The surface we are looking at belongs to a DUF4303 domain-containing protein from Bacteroidota. It combines hydrophobic side chains, an acidic loop and a helix rich in basic residues, and a helical minibinder of 82 residues lies across it.

Here is the target: MNSMTTDNIKEIAEQLDCGFRAFIHKTTGQLLFLPDENNLTSIDLDPWDEELEQLENNFTDYYEIDKWTSSEAFEIMSEFADQVSDNNLQSRLFDSLRKNKPFREFKFVIDNSGDFRKQWFDFKNKWQQDFVARQLNQLKLTNE

And here is the starting binder: GKEALKKLLKKDLDAFVDLVADNIDAIVDYFYDADTKEADEESLYYMTSTHDLFFSAAKDVGNNDAARKVNRILLKAIADQQ

Folding the sequences together gives this model.
């Protein structure tokens, strides 16, 4: 995998995780990112005027990369909890996932878990990057 | 206020970004144990108000990088509270 594609995968995954929509130019591989308006009302988009204009004028030149769903994000947390080797932490992680706000509660447990915090981020980042990579590979096959 | 934030941004982008992140974190911490619809709405209101102040300052300075970072901080904080 060439370095440009690998760098794109990481950047796209990070932007999707932060609530942005991601677009890739079908022929050049140039990336565009826009805030996902469905997450917030009343955002002034002036800082993204160039991206908005470029997308509006050239919409068919770009492919949108999809974000994972909330159900998929929940499953990742469950999968990580299932493979955690510390039984006490594992129990606390599964308990967090049963609560009313499981994403928040899971984050609280992880942030106070010492070395397991890095393991979680590595696990999550790997999954998210693979999710993005599958879409880019499908796009690459259909464009060749 | 907004003028003080504009001065901070012109001098030190990292400090500006850290300040909005710290303010958002403080709101999250304040409402952490409240488990009602009203508390969720109030938390979102304060986080959005904080974002709008910093975003407006970044827009006035013409610093698009700062505006993008402020927006990223708010959206991630909202996502983490689900």

All structures and outcomes are computed rather than measured, with shifts in binding reflecting how a structure prediction model rates each variant's interface.

The binder's fourth helix supplies most of the contacts, running from the target's Pro47 and Trp48, past Asp17, to Arg104. Each variant is compared with the best design so far, the parent sequence.

## Positions 76 and 79

We begin with Lys76→Glu + Ala79→Gly, which ranks worse. Lys76 forms a salt bridge with target Asp17, while Ala79 only grazes target Phe103. The variant cannot be placed reliably, but glutamate might repel Asp17, and glycine might loosen the helix.

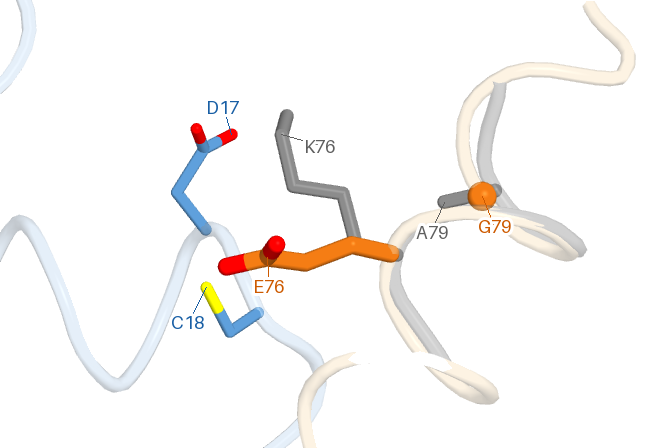
Lys76→Glu + Ala79→Gly overlaid on the parent's pose, with old side chains gray, new ones orange, and target Asp17 and Cys18 blue. These views use one predicted model apiece and draw its polar contacts as dashes; the text follows the consensus of the predictions, so the two can differ.

## Position 82

Gln82→Glu is predicted to diminish binding. This terminal glutamine rests against target Phe103 and makes backbone hydrogen bonds to Phe103 and Arg104. Glutamate could in principle keep those bonds, so without a trustworthy structure the cause stays open.

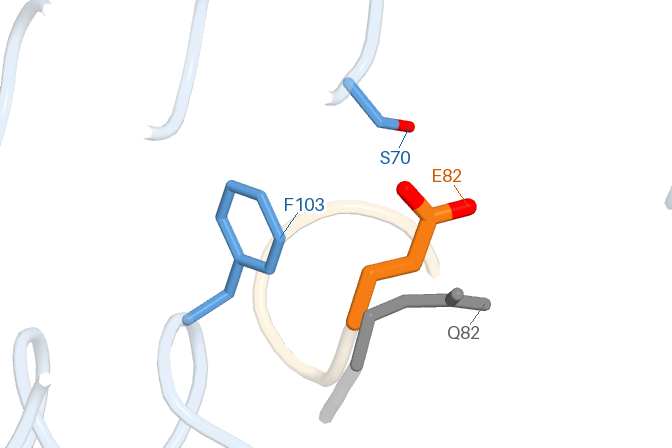
Gln82→Glu near target Ser70 and Phe103.

## Position 67

With Ala67→Trp, computed binding goes down. The small alanine sits against target Pro47. The new arrangement is uncertain, but there may be too little room for an indole ring.

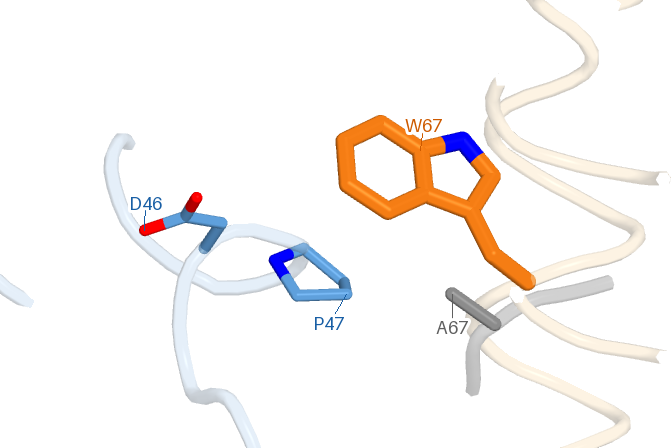
Ala67→Trp beside target Asp46 and Pro47.

## Position 68

Next door, Arg68→Lys is predicted to bind far better. Lysine keeps arginine's salt bridge to target Glu51 and its contact with Trp48, and also reaches Pro47. Elsewhere, binder His51 and Phe55 meet target Ile43, and binder Lys59 meets Pro47. Perhaps the slimmer cation lets the binder settle against this loop. This becomes the parent sequence.

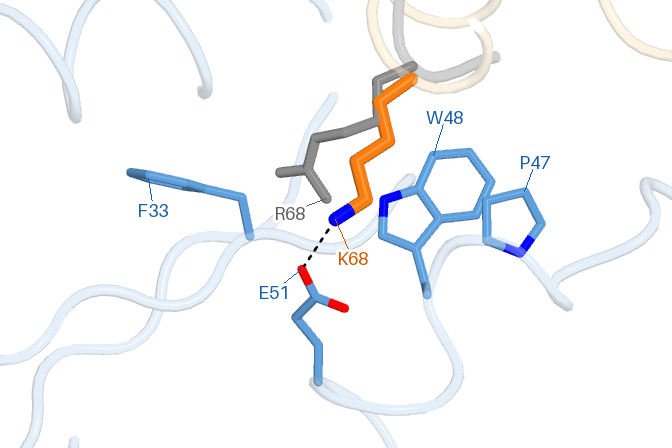
Arg68→Lys among target Pro47, Trp48 and Glu51.

## Positions 75 and 82

Leu75→Pro + Gln82→Phe ranks far worse. Leucine touches target Phe20, Pro35 and Leu40; proline retains only Leu40 and probably distorts the helix. Phe82 lies against target Lys101, giving up the backbone bonds to Phe103 and Arg104. Either change could be responsible.

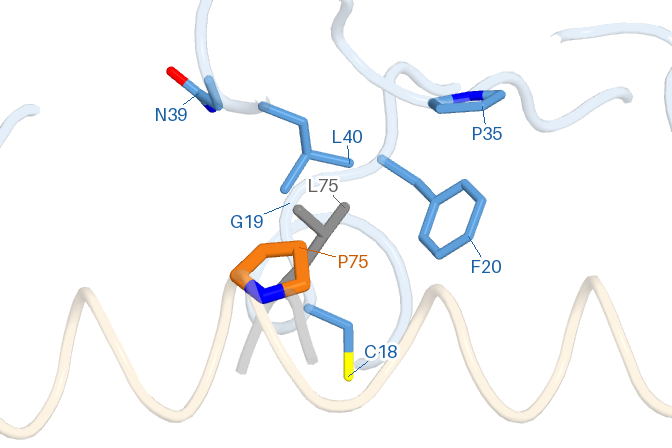
Leu75→Pro facing target Phe20, Pro35 and Leu40.

## Position 76

Computed binding drops sharply with Lys76→Leu. Lysine pairs with target Asp17 and leans on Cys18, whereas leucine hardly reaches either. That salt bridge appears to matter, even with the target's positively charged Lys124 nearby.

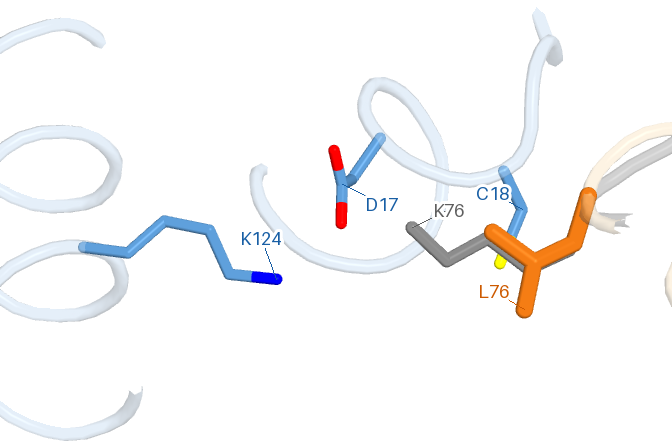
Lys76→Leu with target Asp17, Cys18 and Lys124.

## Positions 40, 75 and 82

Asp40→Leu + Leu75→Lys + Gln82→His is predicted to be very damaging, and no dependable structure emerges. The changes remove the acid that pairs with target Lys101, put a charge into a hydrophobic contact and alter the terminus. We cannot separate their effects.

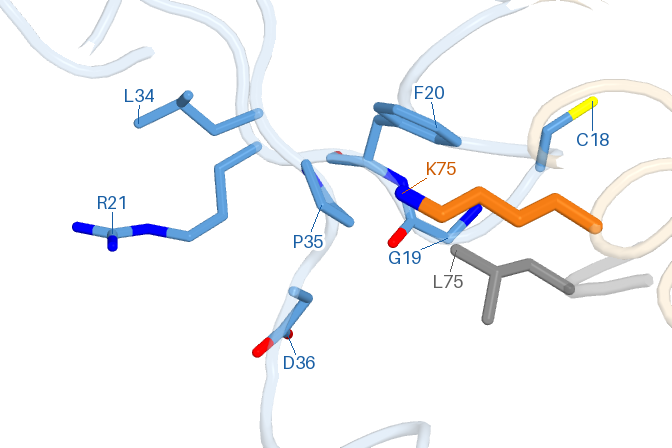
Leu75→Lys overlaid on the parent's pose, near target Gly19, Phe20 and Pro35.

## Positions 32 and 51

The pair Tyr32→Ile + His51→Met ranks much worse. In the parent sequence, Tyr32 lies against target Arg104 and Phe108 and hydrogen-bonds to Glu105, while His51 touches target Ile43. Both replacements discard a polar ring, but the modelled placement is too uncertain to show what follows.

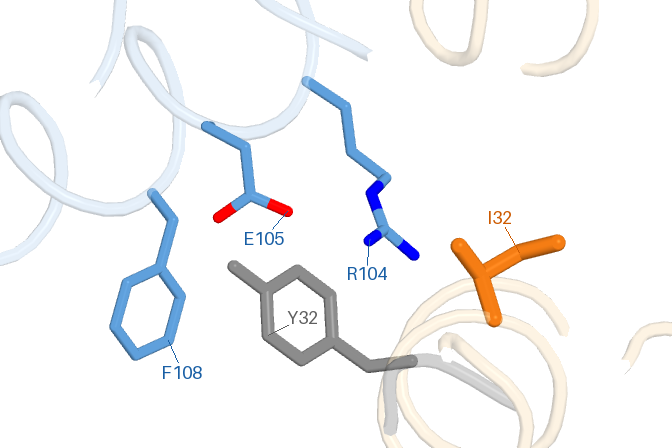
Tyr32→Ile overlaid on the parent's pose, beside target Arg104, Glu105 and Phe108.

## Positions 55 and 68

Phe55→Leu + Lys68→Trp is predicted to diminish binding greatly. Both original residues contact target Pro47 and Trp48. We have no reliable view of the variant, but tryptophan cannot form the salt bridge to target Glu51 and may crowd the loop.

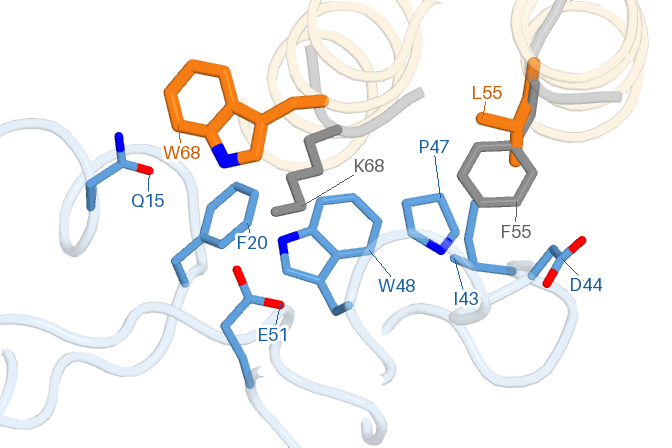
Phe55→Leu + Lys68→Trp around target Pro47, Trp48 and Glu51.

## Positions 51, 71 and 74

With His51→Tyr + Asn71→Thr + Leu74→Phe, computed binding goes up. Threonine keeps asparagine's contacts with target Ile43 and Trp48 and adds Phe20 and Pro35, plausibly because its methyl group suits these nonpolar neighbours. Tyr51 merely brushes Ile43, and Phe74 has no consistent partner. That points toward threonine, though no variant isolates it. We carry all three changes forward.

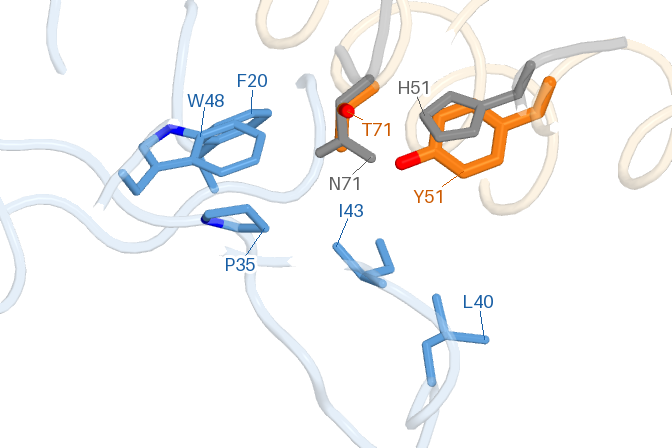
His51→Tyr + Asn71→Thr with target Phe20, Pro35, Ile43 and Trp48.

## Positions 2, 75 and 76

Lys2→Glu + Leu75→Phe + Lys76→Arg is predicted to be tolerated, ranking about the same. Position 2 stays off the interface, and arginine preserves the salt bridge to target Asp17. Where Leu75 now touches just target Pro35, phenylalanine also reaches Gly19, Phe20, Asn39, Leu40 and Ile43. The wider contact brings no net gain, and the parent sequence stays.

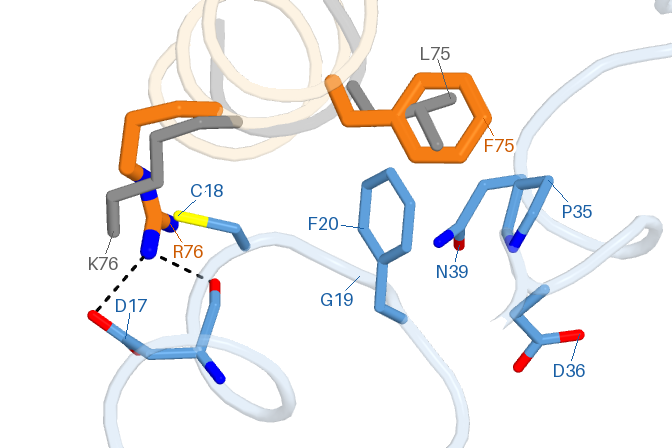
Leu75→Phe + Lys76→Arg near target Asp17, Phe20 and Pro35.

## Position 55

Phe55→Asn leaves computed binding essentially unchanged. The ring's packing against target Asp44 and Pro47 gives way to a hydrogen bond with Asp44, and binder Tyr51 bonds to that residue's backbone. Polar contacts seem a fair exchange beside this acidic loop. We keep phenylalanine.

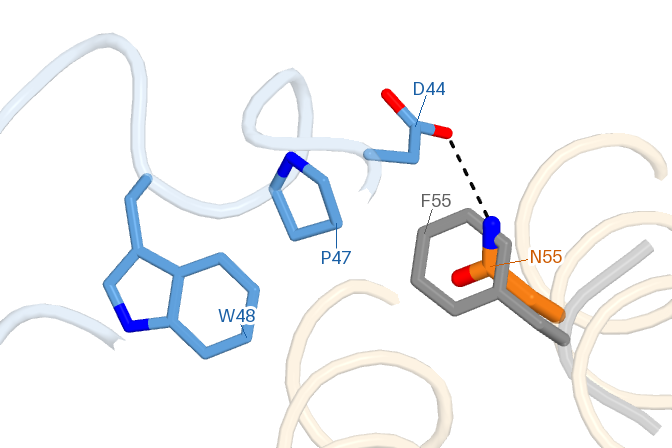
Phe55→Asn beside target Asp44, Pro47 and Trp48.

## Positions 32, 68 and 75

Tyr32→Asn + Lys68→Gly + Leu75→Arg is predicted to bind far worse. Asn32 still touches target Phe108 but loses Glu105. Gly68 gives up the salt bridge to target Glu51 and the packing against Pro47 and Trp48. Arg75 finds hydrogen bonds to the backbone of target Gly19 and Asp36, but these apparently cannot compensate.

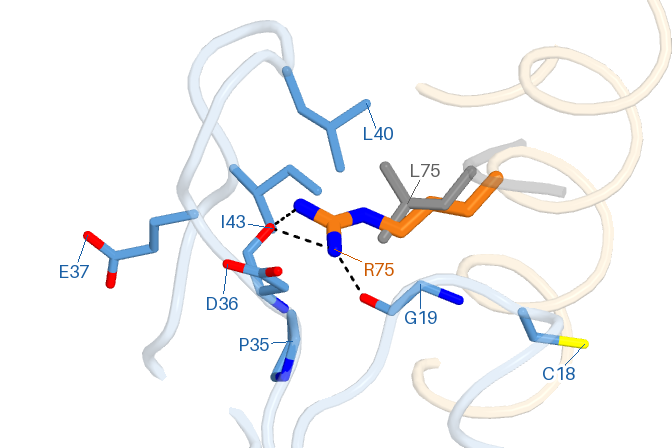
Leu75→Arg among target Gly19, Asp36 and Ile43.

## Position 32

On its own, Tyr32→Arg ranks about level with the parent sequence, which we retain. Arginine keeps the contact with target Phe108 while losing those with Arg104 and Glu105. Tyrosine's hydrogen bonds therefore look dispensable here.

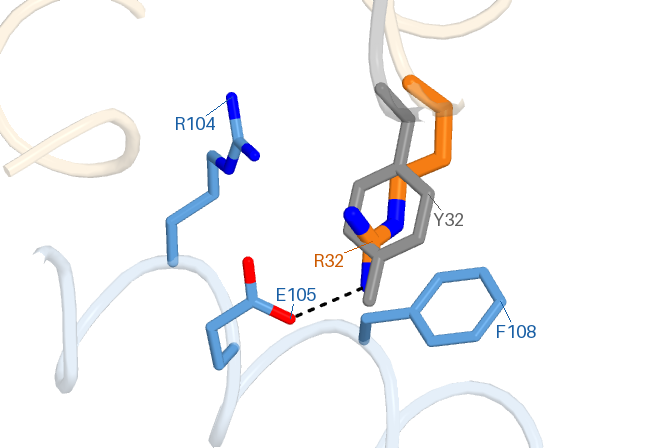
Tyr32→Arg with target Arg104, Glu105 and Phe108.

## Positions 40, 55 and 82

Computed binding falls steeply for Asp40→Asn + Phe55→Trp + Gln82→Asn. Trp55 and Asn82 keep their predecessors' contacts. However, Asn40 reduces the salt bridge with target Lys101 to a hydrogen bond, and binder Lys59 loses its bridges to target Asp44 and Asp46. Lost charge pairing is a plausible cause.

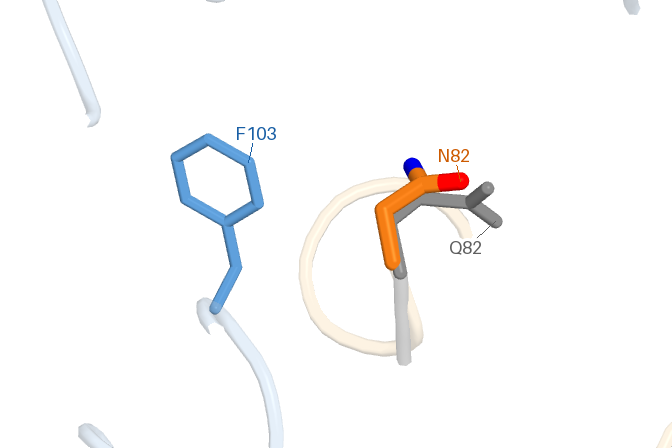
Gln82→Asn next to target Phe103.

## Positions 75 and 79

Leu75→Ser + Ala79→Leu is predicted to boost binding. Serine trades contact with target Pro35 for Phe20 and Leu40, and hydrogen-bonds to the backbone of Cys18. Ala79 has no steady partner, whereas leucine lightly brushes target Asp17, Cys18, Gly19, Asn39 and Phe103. Binder Asp40 also gains a salt bridge to target Arg104. Moving bulk one turn along the helix may improve the fit, and both changes are kept.

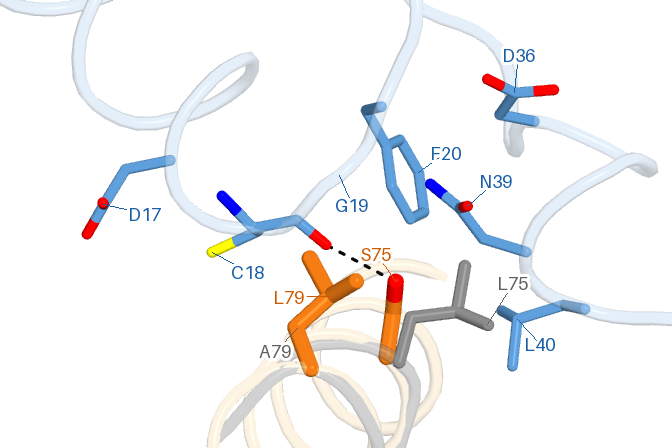
Leu75→Ser + Ala79→Leu facing target Cys18, Gly19, Phe20 and Leu40.

## What the predictions favor

That last variant is the best overall. It carries His51→Tyr + Arg68→Lys + Asn71→Thr + Leu74→Phe + Leu75→Ser + Ala79→Leu, ranks far better than the start, and has a confidently modelled interface.

Its sequence is: GKEALKKLLKKDLDAFVDLVADNIDAIVDYFYDADTKEADEESLYYMTSTYDLFFSAAKDVGNNDAAKKVTRIFSKAILDQQ

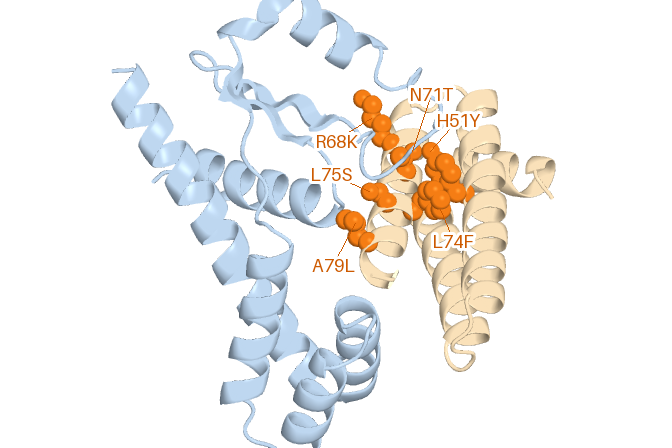
The final complex, with the target pale blue, the binder pale orange, and side chains that differ from the start as orange spheres.

So what does this target want? The predictions favor a fourth helix with well-placed positive charges: lysine rather than arginine at binder position 68, facing target Glu51 and Trp48, and lysine or probably arginine at 76, facing Asp17. Binder Asp40 and Lys59 add salt bridges to the target's basic and acidic patches, while Asp80 and Gln82 hydrogen-bond to the target backbone around Arg104.

Along that helix, the favored pattern is compact side chains, Ala67, Thr71 and Ser75, followed by Leu79, although the last three are supported only by combined changes. There is more freedom at binder positions 32 and 55, which accept arginine and asparagine respectively.

The clearest things to avoid are a bulky ring at 67, loss of the positive charge at 76, and glutamate at 82. With less certainty, because they come alongside other changes, the predictions also disfavor tryptophan or glycine at 68, proline or a positive charge at 75, and removing the binder's acid at 40.